Researcher: A glycine, with no side chain to cover it, sits in a helix at this site on 2-amino-4-hydroxy-6-hydroxymethyldihydropteridine pyrophosphokinase from Betaproteobacteria.

The target is: MPAHLNTAWIGLGANLPSEAGHPADTLRAALQQLGTLPGITLQAASGLYDSAPVDSSGPWYCNQVVRAGTSLDAPALLAALQGIEQAFGRQRPYRNAPRTLDLDVLLFNDEVRTDTQLTLPHPRLHERLFVLMPLAEIDAALPVPGLGTVAALLERLQATAHGQDCRRMAG

The starting nanobody is: QVQLQESGGGLVQAGGSLRLSCKASGINFDDYLMTWYRQAPGKERELVALIFGEHTAGTVDSVKGRFTISRDNVQNTVYLEMNNLKPEDTAVYYCNARDLRTLRNYWGQGTQVTVSS

Predicted structure:
């Protein structure tokens, strides 16, 4: 039996260079750090996805979703993820670069939380191809509390997604 | 140099409460993930609770609802408030500071908590 009783889905995003290199290198470094966090075991990772920003003038994002087993509760997991974000942010920002790495808790077991510090399911999960596409790659049948399966959410969003451009990267 | 000193352990009856302190020196709390671990005799050291920043904190499931981690940046101290203690909570409790940039860990010497039935 696994040592961890909880399952979490974590979204990763980067759109700016870091000390690790290009955004994809930033995600690879963040994933490596995620694997070293106390009480966390990586179980699955999607491929990398390239997504256009909401306006067409900014740099593209590199996105990924991972599933992790964890003994941590959801607030403890959030604390650990914020520590990783801060570590990448402290190496950054350099002049002219805003943020380097975003880590979000998308889902934690079947929990529903409405507090502003940590809302679960992630409140914009169902609105973003760059979340649903990688999530569907690893867990298409996963039920999302109150919203249906990941597959159903992705199908619905693809039918109505105006201006979102997201594609799986080679490699 | 980073140093961590735990205090506040002791003997307590089941159902009781205890507050552990971890006084830190040589670190800025904002740069570290602060964690409590515990180790019972003959067992591996296990994670109990962690905190990053002023308010983002949580525990492992086995102590959820009974233990609370917090910190005081003025006193440079991390706390573990333990309520409704059970004999299985008997262990040496260790404070840990982890620099997430370097992955270096710093440990205190531990404080004994003994819960009698």

How do they meet?

Modeller: That glycine is the target's G83, on a helical face with A79, Q82 and Q86. The binder's CDR2 and CDR3 cover this face, while its framework meets loops around P38 and D73. Numbering is sequential along each chain. All structures and binding effects here come from computation, not measurement.

Researcher: With the start as our reference, is the G58D, T59I, L100F mutant predicted to bind more strongly?

Modeller: No, it appears far weaker, and cannot be placed reliably. In the reference, CDR2's G58 skims the target's D73, T59 hydrogen-bonds to D73 through its backbone, and CDR3's L100 rests on G83. An aspartate beside D73 could bring repulsion, but no mutation is isolated.

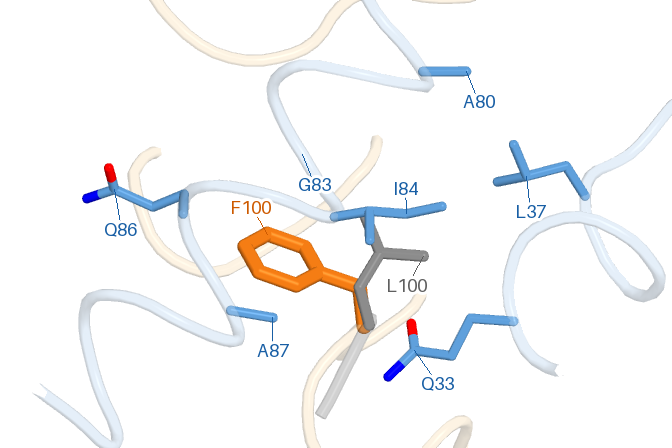
L100F laid onto the earlier pose near target Q33, G83 and I84, with the old side chain gray, the new one orange and target residues blue. The close-ups each come from a single predicted structure, whose polar contacts are dashed; some don't hold up in repeat predictions, and the text doesn't count them.

Researcher: Would L33P, L50V, L103F bind better or worse?

Modeller: Far worse, by prediction, with no dependable pose. The binder's L50 lies against target L72, A76 and A79, while L33 and L103 only graze the target. Valine may fall short of that hydrophobic patch, and proline may distort CDR1.

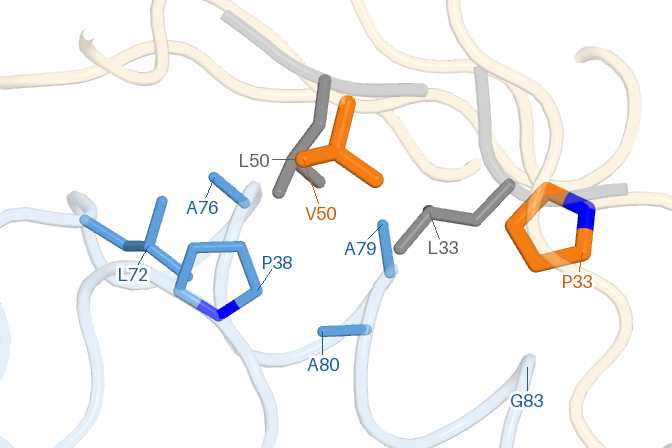
L50V and L33P near target P38, L72, A76 and A79.

Researcher: Would L33D, T56I, A57P be expected to raise or lower binding?

Modeller: Lower it sharply, most likely, and the placement is uncertain. The binder's T56 hydrogen-bonds to target Q82 and Q117, which isoleucine's side chain cannot do. Aspartate also puts charge near the target's A79 and A80, and proline constrains CDR2.

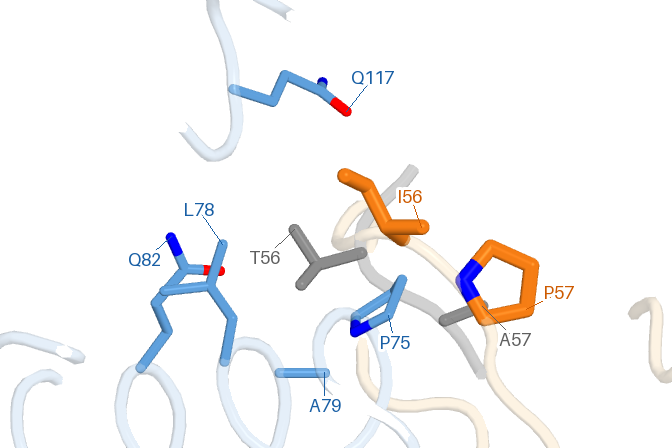
T56I and A57P near target L78, A79, Q82 and Q117.

Researcher: True or false: H55Y with A57I would cost binding.

Modeller: True, much of the predicted binding is lost, along with any trustworthy pose. The binder's H55 bonds to target Q117 through its backbone, and A57 brushes P75, A76 and A79. Larger side chains may crowd this edge of CDR2.

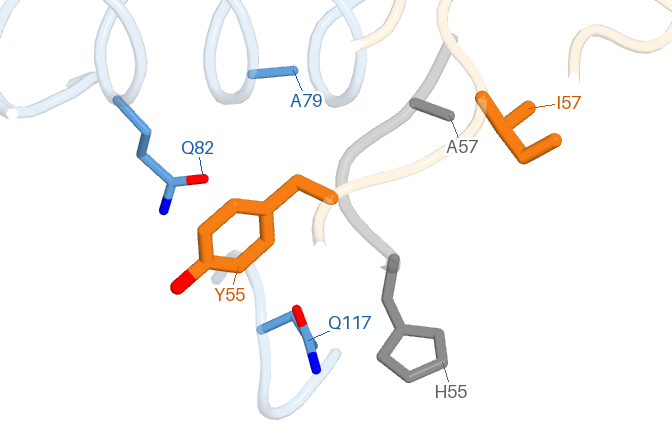
A57I and H55Y near target A79, Q82 and Q117.

Researcher: Is the D31N, L50W mutant predicted to bind more strongly?

Modeller: No, it appears much weaker, with no settled position. Asparagine gives up the charge behind binder D31's salt bridge to target R90, and tryptophan may be too bulky for L50's place against A76 and A79. Either could be responsible.

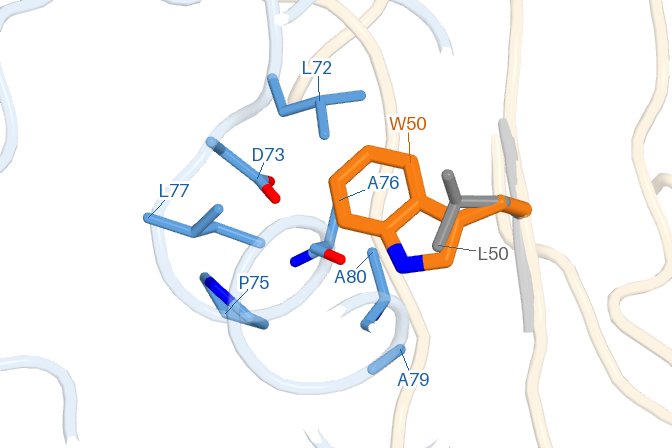
L50W laid onto the earlier pose near target L72, A76 and A79.

Researcher: Would T56S, R98I, L103F bind better or worse?

Modeller: Worse than the reference, in the model. Serine keeps the hydrogen bond to target Q82 but loses L78 and Q117, suggesting that threonine's methyl helps seat the loop. In CDR3, I98 trades arginine's hydrogen bond to target T36 for contact with P38, and F103 settles against Q33. The binder's H55 also loses its bond to Q117.

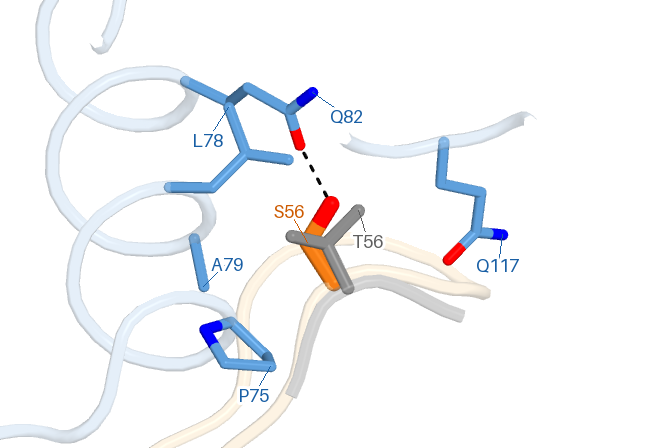
T56S near target L78, A79, Q82 and Q117.

Researcher: Would F52N with L100F be expected to raise or lower binding?

Modeller: Raise it, most likely, so this mutant becomes the reference. The binder's F52 lay across target A79, Q82, G83 and Q86. Asparagine instead hydrogen-bonds to Q82 and the backbone of A79. F100 loses leucine's backbone bond to Q33 but covers G83 and I84, plausibly because glycine leaves room for a flat ring. The binder's H55 lets go of Q117.

Neither mutation earns the credit alone. L100F also appeared alongside G58D and T59I, so its value may depend on its partners.

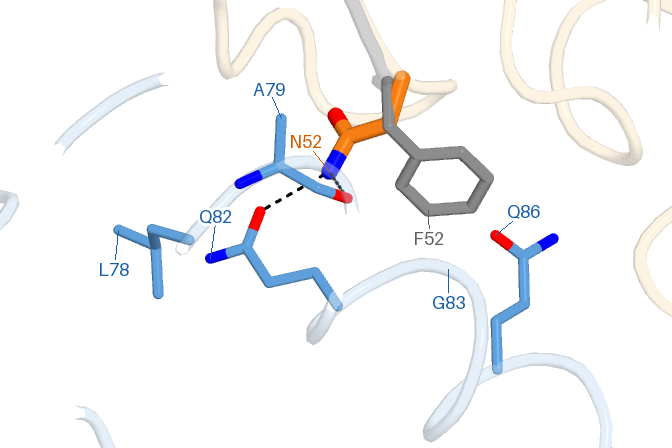
F52N near target A79, Q82, G83 and Q86.

Researcher: True or false: Y32F, E54Q, R101I would cost binding.

Modeller: False; it gains predicted binding and becomes the reference. The binder's R101 sat against target R90, positive beside positive, and isoleucine keeps the contact without the repulsion. Where E54 only grazed target Q82, glutamine rests on it and hydrogen-bonds to Q86. Both changes could help. Position 32 has no lasting target contact with either ring.

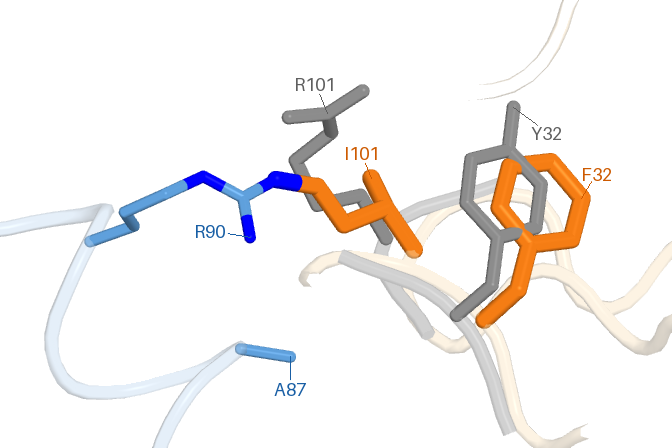
R101I and Y32F, with target A87 and R90.

Researcher: Is the D30N, Q54D, R98Y mutant predicted to bind more strongly?

Modeller: No, it appears far weaker. The shorter D54 still bonds to target Q86 but leaves Q82. Y98 keeps a hydrogen bond to target T36 but loses the one arginine made to its backbone, and N30 gives up a faint touch on Q86. These modest losses don't fully explain so large a drop.

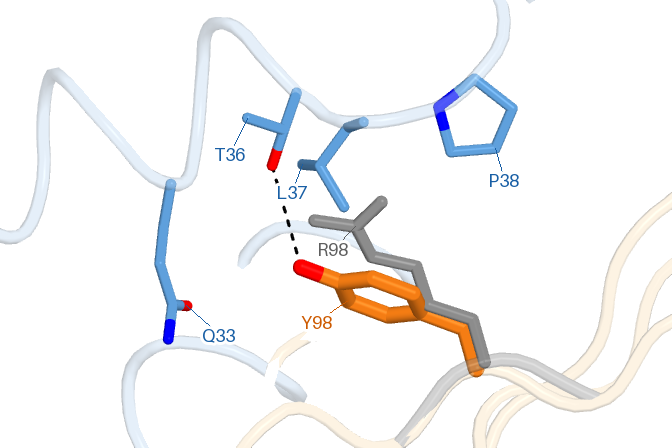
R98Y near target Q33, T36, L37 and P38.

Researcher: Would L33H, L50M, I101L bind better or worse?

Modeller: Much worse, by prediction, and no credible pose emerges. In the reference, L33 contacts target P38, L50 contacts L72 and A76, and I101 contacts R90. Histidine adds polarity and the other two change shape, so the fit may need more than hydrophobicity.

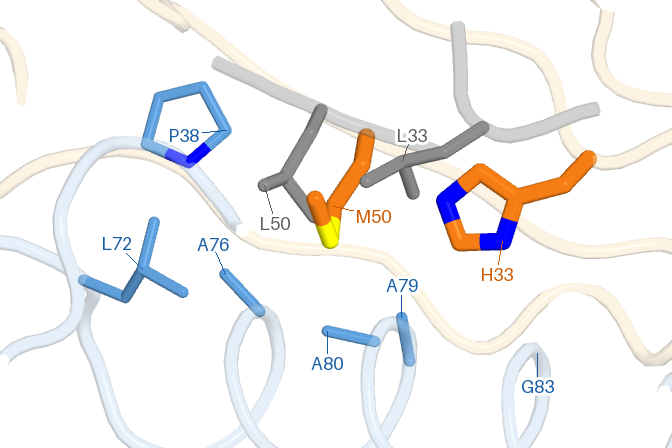
L50M and L33H near target P38, L72, A76 and A79.

Researcher: Would D30K, D31S, R98F be expected to raise or lower binding?

Modeller: Lower it greatly, most likely, leaving the pose unresolved. Serine cannot keep binder D31's salt bridge to target R90, and phenylalanine cannot make R98's side-chain bonds to T36. K30 also brings positive charge to the loop facing R90.

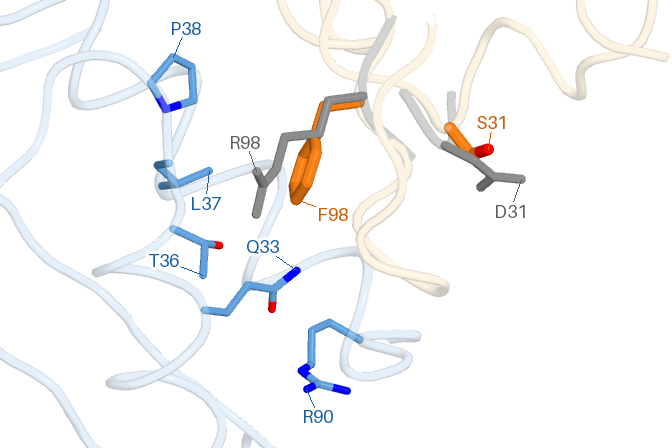
R98F and D31S, with target T36, P38 and R90.

Researcher: True or false: Q54E with I101L would cost binding.

Modeller: True, some predicted binding is lost. E54 keeps the bond to target Q86 but comes off Q82, as aspartate did. L101 only skims A87 and R90, whereas isoleucine sat against R90. A neutral amide and isoleucine's branching seem to fit better, though their effects aren't separated.

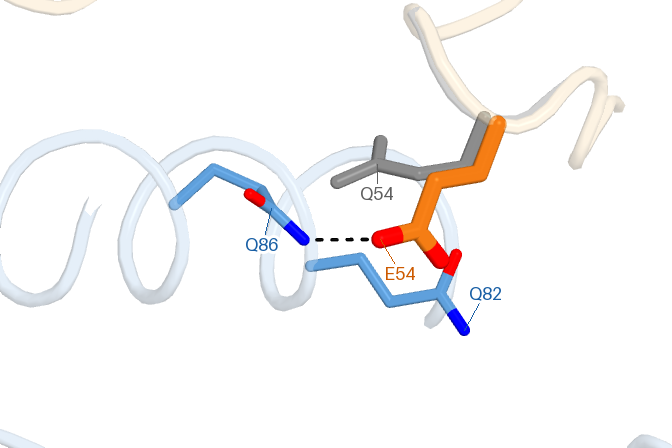
Q54E near target Q82 and Q86.

Researcher: Is the N28T, F29I, D99L mutant predicted to bind more strongly?

Modeller: Yes, it appears stronger and becomes the reference. Binder positions 28 and 29 have no stable target contact before or after, and L99 merely gains a light touch on R90. Elsewhere, binder Y37 gains contact with P38, L50 with A79, and D61 a backbone bond with S71, while L103 leaves Q33. The mutations may reshape the loops and so reseat the binder, but their own contacts don't explain the gain.

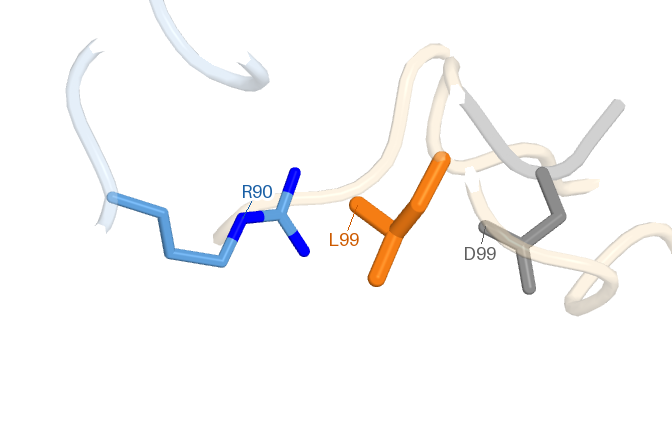
D99L near target R90.

Researcher: Would L50P, L99M, F100Y bind better or worse?

Modeller: Far worse, in the model, without a convincing placement. The reference's F100 nestles among target Q33, L37, G83 and I84, where an added hydroxyl may not fit. Proline could disturb the strand holding L50 against A76 and A79. L99 had little contact to lose.

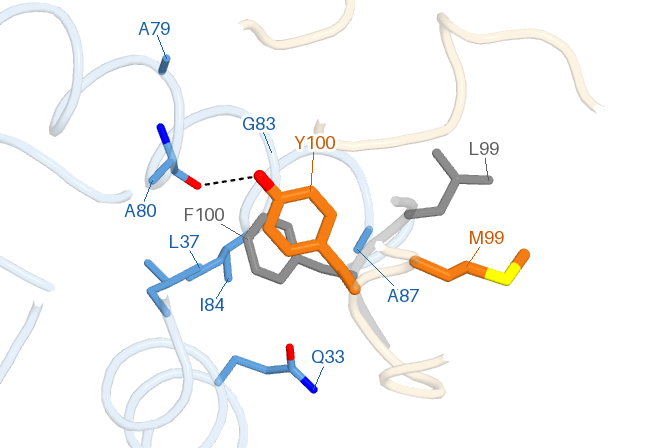
F100Y and L99M near target Q33, L37, G83 and I84.

Researcher: Would D31T, T56Y, T59G be expected to raise or lower binding?

Modeller: Lower it substantially, most likely. The binder's D31 now hydrogen-bonds to target Q86, and threonine loses that link. Y56 touches A79, Q82 and Q117 but gives up L78 and the hydrogen bond to Q82, while L50 comes off A79. G59 keeps the bonds to D73, which need only its backbone, though glycine may loosen the strand.

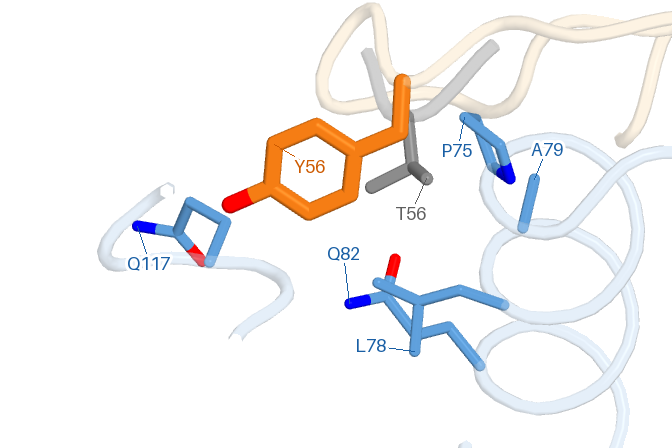
T56Y near target L78, A79, Q82 and Q117.

Researcher: Which design is best overall?

Modeller: The one carrying N28T, F29I, Y32F, F52N, E54Q, D99L, L100F and R101I. It is predicted to bind far better than the start, with a confidently modelled interface.

Its sequence is: QVQLQESGGGLVQAGGSLRLSCKASGITIDDFLMTWYRQAPGKERELVALINGQHTAGTVDSVKGRFTISRDNVQNTVYLEMNNLKPEDTAVYYCNARLFITLRNYWGQGTQVTVSS

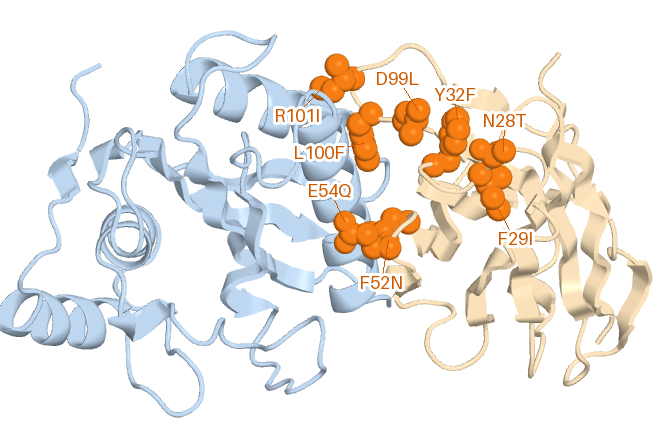
The final complex, with the target pale blue, the binder pale orange and the side chains that differ from the start as orange spheres.

Researcher: What does this target want from a binder?

Modeller: The predictions favor hydrophobic side chains of the right shape: F100 over the target's G83 and I84, I101 against Q33, A87 and F88, L50 on A76 and A79, and Y37 and L47 on P38. Around target Q82 they favor neutral polar residues, namely N52, Q54 and T56. They also favor keeping D31 near Q86 and R90, R98 bonded to T36, and the backbones of T59 and D61 paired with D73 and S71.

They lean against positive charge beside R90, acids at binder position 54, prolines in the binding loops, and replacing L33, L50 or T56. Because the mutations came in groups, each of these single-position preferences remains an inference.